# Redesigning a minibinder against the antitoxin RelB

Our target was the bacterial addiction module antitoxin RelB: MAVTFTVRYHSKVVADDIPALSPTWKERVRGAVESKLTLTPENYGKPLRQSLHGYRKLRVGDYRVVFRIERETVYVLAILHRSVVYKKAEERVKGKTF

We started from this 80-residue minibinder: GEGEGEKEKEEKEEVKEEMEALSRALLKVLRREAKKPNISKKERARAARFRRKLRAVMGSPTRAGVEILAKLAGEFAWSQ

Computed backbone of the complex, before any changes:
Amino acid sequence: MAVTFTVRYHSKVVADDIPALSPTWKERVRGAVESKLTLTPENYGKPLRQSLHGYRKLRVGDYRVVFRIERETVYVLAILHRSVVYKKAEERVKGKTF
Amino acid sequence: GEGEGEKEKEEKEEVKEEMEALSRALLKVLRREAKKPNISKKERARAARFRRKLRAVMGSPTRAGVEILAKLAGEFAWSQ
């Protein structure tokens, strides 16, 4: 493997999103992030529109990983249940960058 | 106007703010873990060691320092 992407997490992902996951969901979501987003992140996730333009949404069961790619870094904005992810991600994109 | 000094000052403030936000988030996680009733002595020692590493990185608010801190924060959050 010649190129590996660094993953950075928004402060609220560190403080709130990951700690709220059950141990099982932590394993599943972490596995998806590390297997998909550290190698070929451009091949994953649905592009988002409007206020979240430039971001993508990776599906992991009932959870969504909202991220964007910049150079060789993946910026994870949110790891949240599908029912709340869009609204919460919009709130975060208005705030400060990681 | 005096853009070069002003821009550099603004960048340093942004880096500092990012570092503070990450540090605050990580300390919140560390504090929550320390309050758990069945935390072992070994888990408490690991959190203390991690806090010392965090502090060492925080002493130099640079873009590179923010990236190191962000990586450490992610690794710690996932391992809880």

Let's begin with the site. The binder's first helix lay against RelB's Ser11, Val14 and Ala15, using Ala25 and Leu26. Further along, its Lys28 formed a salt bridge with target Asp16, and its Arg32 hydrogen-bonded to the backbone of Ala15.

From the binder's third helix, Ala70 met RelB's Arg8, Ala73 met Val14, and Ala77 met Val14 and Ile18. Binder Trp78 hydrogen-bonded to target Tyr9 in a pocket also lined by Ile18, Leu21, Lys26, Val29, Arg30 and Ile79.

Every structure and binding outcome here came from computed predictions of the interface, with no experiment behind them.

## Round 1: E67I

We began with E67I, in the third helix, and predicted binding was unchanged. Glutamate had only grazed target Arg8, and isoleucine did likewise, suggesting that the negative charge contributed little. The starting design stayed.

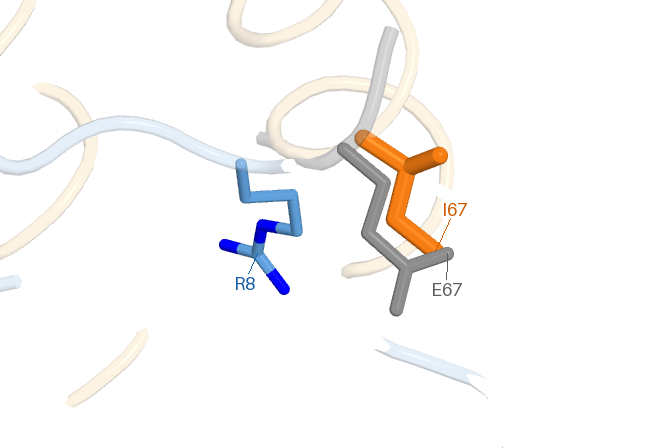
E67I beside target Arg8, with the old side chain in gray, the new one in orange and the target in blue. These views use one predicted model apiece and draw its polar contacts as dashes; a bond that most other predictions lack is treated as absent in the text.

## Round 2: E18N+A77V+W78D

E18N+A77V+W78D was predicted to weaken binding severely, and the binder could no longer be placed reliably. Aspartate offered a short, charged side chain to the largely nonpolar pocket that Trp78 had filled. That was a plausible cause, though the other mutations may have contributed.

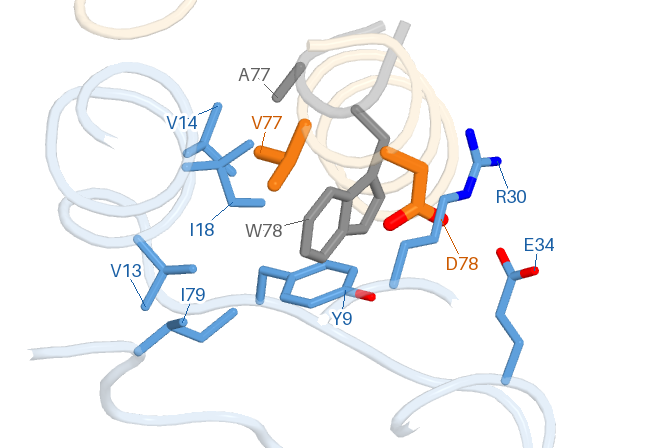
W78D and A77V laid onto the earlier pose, near target Tyr9, Val14, Ile18 and Arg30.

## Round 3: A70T+W78L

With A70T+W78L, predicted binding was greatly reduced, and no dependable pose emerged. Leucine was hydrophobic, but lacked tryptophan's broad ring and its hydrogen bond to target Tyr9. Threonine also added bulk near target Arg8, so either change could have mattered.

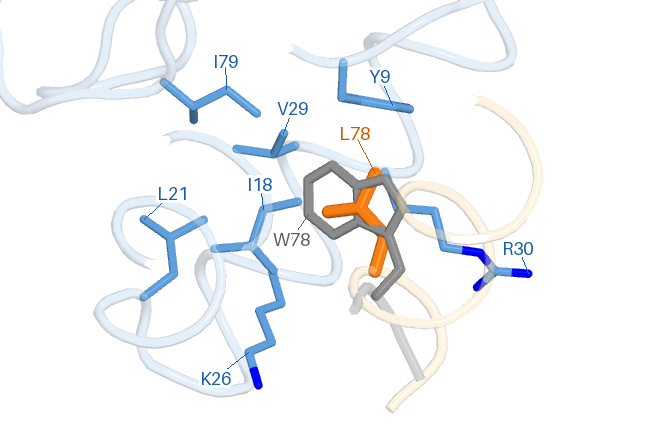
W78L among target Tyr9, Ile18, Leu21, Val29 and Ile79.

## Round 4: W78Y

The single mutation W78Y was predicted to be deleterious, and it left the pose uncertain. Tyrosine is aromatic and can donate a hydrogen bond, so why didn't it serve? Probably its single ring and differently placed donor could not reproduce tryptophan's fit against target Tyr9.

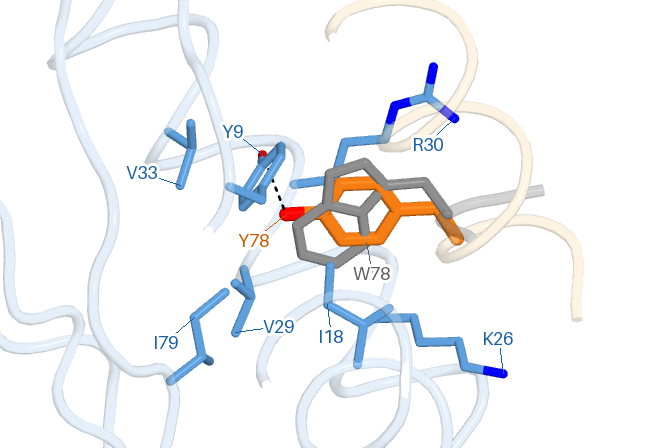
W78Y with target Tyr9, Ile18, Val29, Arg30 and Val33.

## Round 5: V66I+E67R

V66I+E67R, in the third helix, was predicted to be neutral. Binder Ile66 brushed target Arg8 just as valine had, while Arg67 made no lasting contact. Even a charge reversal seemed tolerable at this edge, but the pair was not kept.

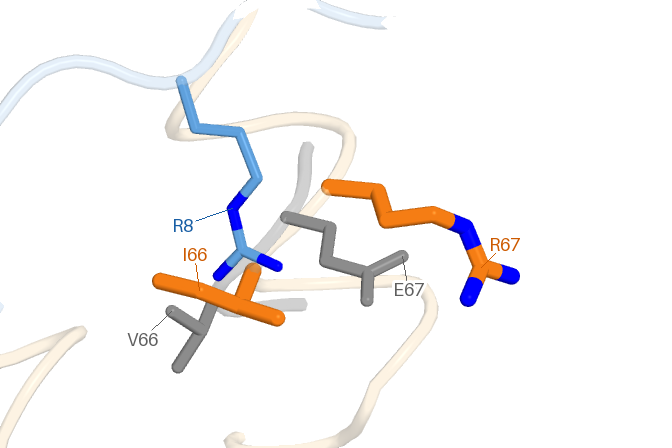
V66I and E67R near target Arg8.

## Round 6: A64E

A64E left predicted binding unchanged. Neither alanine nor glutamate engaged RelB from this early part of the third helix, which probably explains the indifference to an added charge.

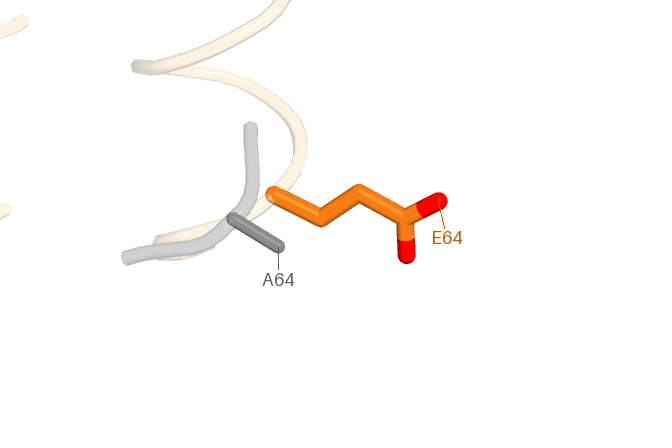
A64E, with no target residue near enough to draw.

## Round 7: V29F+R32D

V29F+R32D, in the first helix, was predicted to destabilize the complex. Binder Phe29 rested against target Val14 and Pro19, which valine had only skimmed. But Asp32 lost the hydrogen bond to target Ala15, binder Ala25 left Ser11, and binder Lys28 lost its salt bridge to Asp16. The added packing apparently could not repay those losses.

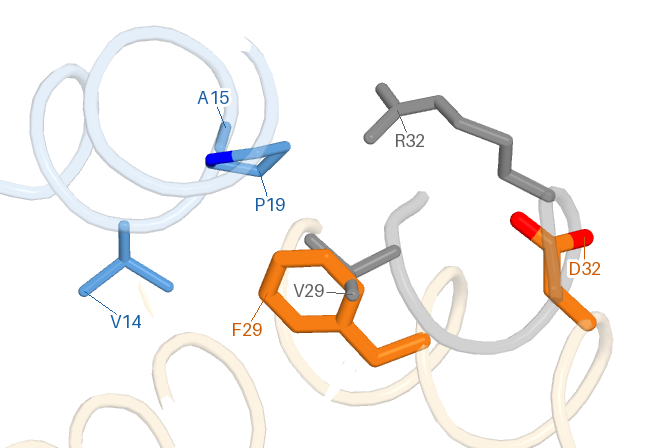
V29F and R32D with target Val14, Ala15 and Pro19.

## Round 8: E17Y+L22E+L26S

Predicted binding was reduced by E17Y+L22E+L26S. Binder Glu22 gained a salt bridge to target Arg8, while Tyr17 stayed clear of RelB. Ser26 gave up leucine's packing on target Val14, and several neighboring contacts rearranged. Losing that hydrophobic cover may have outweighed the new charge pair.

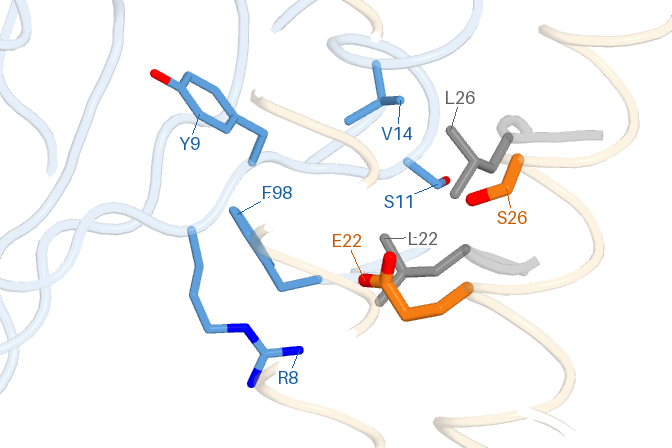
L22E and L26S with target Arg8, Ser11 and Val14.

## Round 9: R32I+A73I

R32I+A73I was predicted to be neutral, although the binder shifted. Ile32 lost the bond to target Ala15, Ile73 only grazed target Val14, and binder Ala25 and Lys28 lost their contacts. In exchange, binder Leu22 reached Arg8, and binder Val29 and Gln80 reached Val14. Gains and losses seemed to cancel.

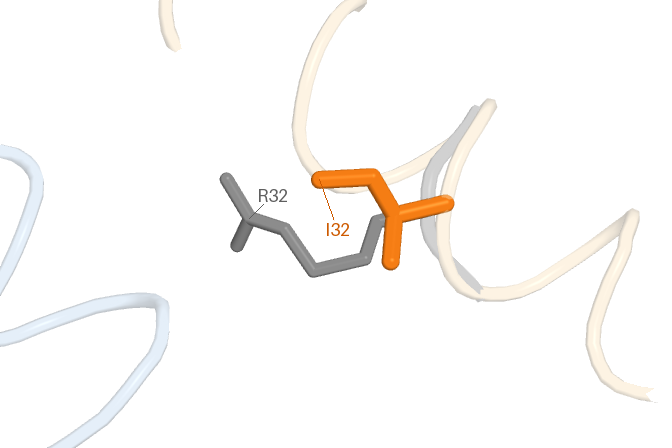
R32I, with the old binder laid onto the new pose and no target residue close enough to draw.

## Round 10: E18Q+A25Y+A70D

E18Q+A25Y+A70D was predicted to be strongly deleterious, and gave no trustworthy pose. Binder Ala25 had sat against target Ser11 and Ala15, where tyrosine may have been too large. Aspartate also replaced an alanine packed against target Arg8, so we couldn't single out one cause.

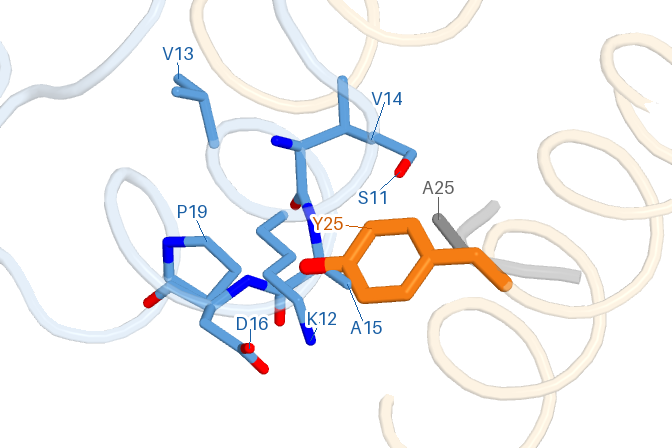
A25Y laid onto the earlier pose, near target Ser11, Val14, Ala15 and Asp16.

## Round 11: A70M+W78F

A70M+W78F was predicted to weaken binding. Binder Met70 lay against target Arg8 and Phe98, and binder Glu67 gained a salt bridge to Arg8. Phe78 occupied the pocket, but without the hydrogen bond to target Tyr9 or the contacts with Leu21 and Ile79. An underfilled pocket was a likely explanation.

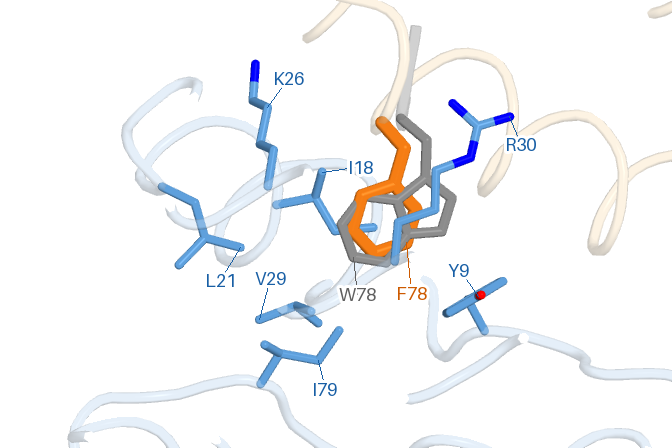
W78F among target Tyr9, Ile18, Leu21 and Ile79.

## Round 12: W78F

On its own, W78F reduced predicted binding, this time without a reliable pose. So replacing the indole with a smaller ring lacking a donor was enough to do harm. Met70 may have helped position the previous variant, without making up the loss. The starting sequence remained the best design so far.

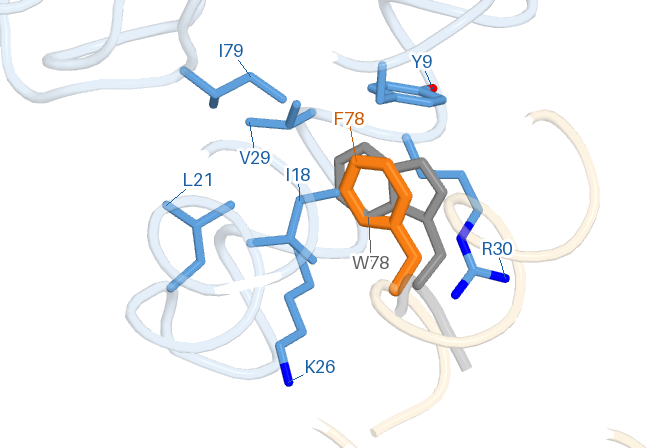
W78F with target Tyr9, Leu21, Lys26, Val29 and Arg30.

## Round 13: E17R+R32Y

With E17R+R32Y, predicted binding was unchanged. Binder position 17 had no stable contact before or after, and Tyr32 dropped the hydrogen bond to the backbone of target Ala15. That bond therefore looked dispensable.

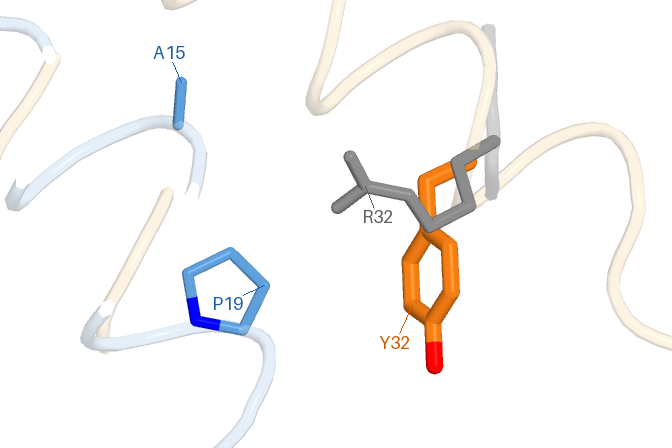
R32Y near target Ala15 and Pro19.

## Round 14: A21E

A21E, in the first helix, was predicted to be neutral. Alanine had lightly touched target Ser11, whereas the longer glutamate reached target Thr97. Meanwhile binder Ala25 lost its packing on Ala15, apparently an even trade.

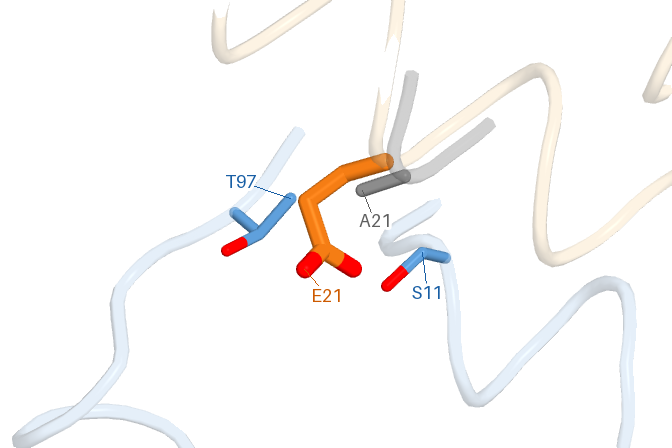
A21E with target Ser11 and Thr97.

## Round 15: E17R+L22Y

E17R+L22Y was predicted to strengthen binding, and became the best design so far. Look at binder position 22. Leucine had scarcely reached target Ser11, but tyrosine packed against Tyr9, His10, Ser11 and Phe98. It also hydrogen-bonded to Arg8 and to the backbones of Tyr9 and Phe98.

A ring tipped with a hydroxyl seemed well suited to a patch offering both packing surface and polar partners. Binder Arg17 only brushed target Thr97, so tyrosine was the likelier contributor, though it was not tested alone.

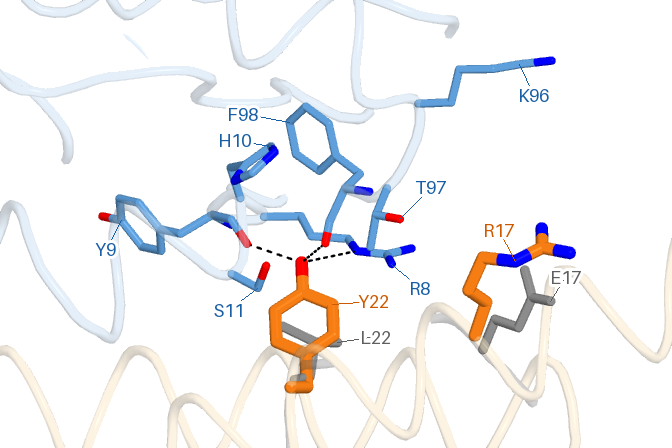
L22Y and E17R with target Arg8, Tyr9, His10, Ser11, Thr97 and Phe98.

## Round 16: E18Q+R32A+K53M

Added to that design, E18Q+R32A+K53M was predicted to stabilize the complex, and all three were carried forward. Binder Gln18 replaced glutamate's salt bridge to target Arg8 with a hydrogen bond. Ala32 gave up contacts with target Ala15 and Pro19, and position 53, in the second helix, stayed off the interface. These contacts did not explain the gain.

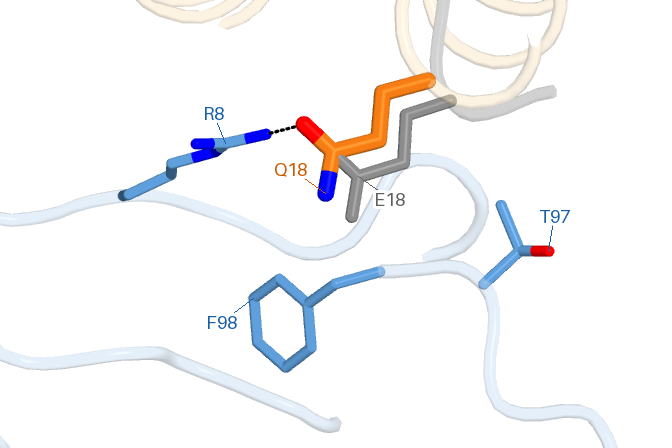
E18Q beside target Arg8, Thr97 and Phe98.

## Round 17: Q18N+A25K+E75R

Q18N+A25K+E75R was predicted to destabilize the complex severely, and was set aside. The shorter Asn18 traded target Arg8 for Thr97 and Phe98. Lys25 kept target Ala15 but lost Ser11 and Val14, and Arg75 found no steady partner. Binder Tyr22 also lost its bond to Arg8, and binder Lys28 its salt bridge to Asp16. Perhaps a long lysine in a tight spot disturbed the first helix, though its effect was not isolated.

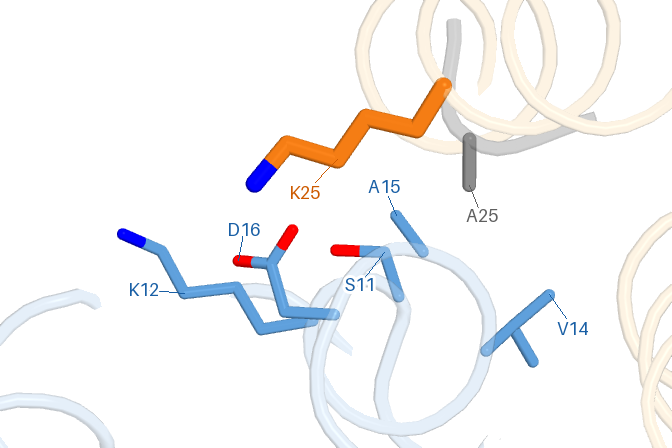
A25K with target Ser11, Val14, Ala15 and Asp16.

## Round 18: G74A

G74A was predicted to strengthen binding greatly, giving a new best design so far. In the third helix, glycine had made only glancing contact with target Val14, while alanine packed against target Tyr9, the partner of binder Trp78. The added methyl group probably filled a small gap, and alanine's preference for helices may also have helped.

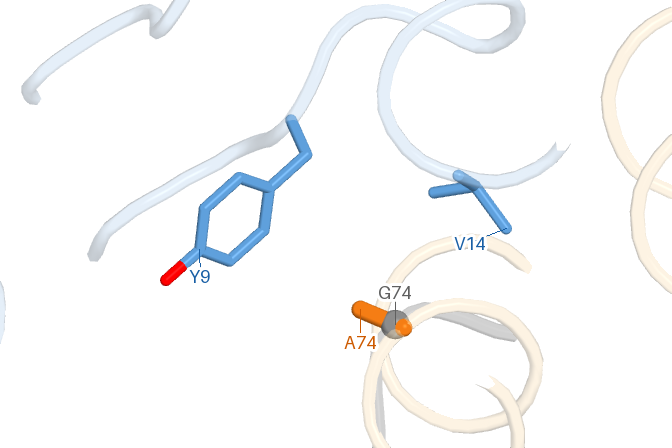
G74A with target Tyr9 and Val14.

## Round 19: A25S

A25S was predicted to be deleterious, so alanine stayed. Serine preserved the packing on target Val14 and Ala15, and even added a hydrogen bond to the backbone of Ser11. One reading is that taking a hydroxyl out of water and into this snug site cost more than the bond returned.

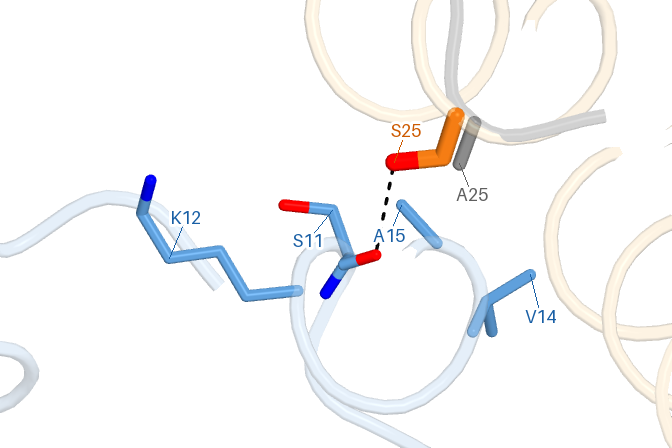
A25S with target Ser11, Lys12, Val14 and Ala15.

## E17R+E18Q+L22Y+R32A+K53M+G74A

The best design overall came from round 18, with predicted binding greatly improved over the start. Here is its sequence: GEGEGEKEKEEKEEVKRQMEAYSRALLKVLRAEAKKPNISKKERARAARFRRMLRAVMGSPTRAGVEILAKLAAEFAWSQ

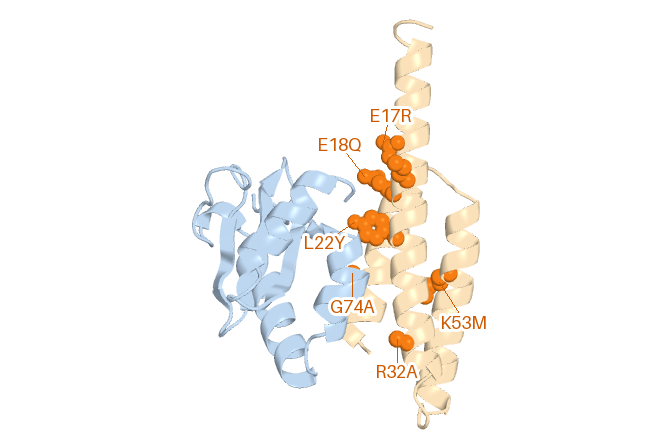
The whole final complex, with RelB in pale blue, the binder in pale orange and side chains that differ from the start as orange spheres.

So what did RelB want from a binder? The predictions favored tryptophan at binder position 78, filling the pocket and hydrogen-bonding to target Tyr9. Every variant that replaced it fared worse, even with another aromatic. They also favored a design with tyrosine at 22, reaching target Arg8, Tyr9 and Phe98.

Where the helices lay close against RelB, they favored small nonpolar side chains: alanine over glycine at binder position 74, and alanine over serine at 25. The best design also kept Ala70 against target Arg8 and Ala77 against Ile18, with salt bridges from binder Lys28 to target Asp16 and from binder Glu75 to target Arg30. Binder positions 32, 64, 66 and 67 looked more forgiving.

The predictions argued against bulky or polar residues at 25 and, less directly, against giving up the hydrophobic Leu26. And an extra hydrogen bond or salt bridge did not by itself ensure better predicted binding: the side chain also had to suit the space around it.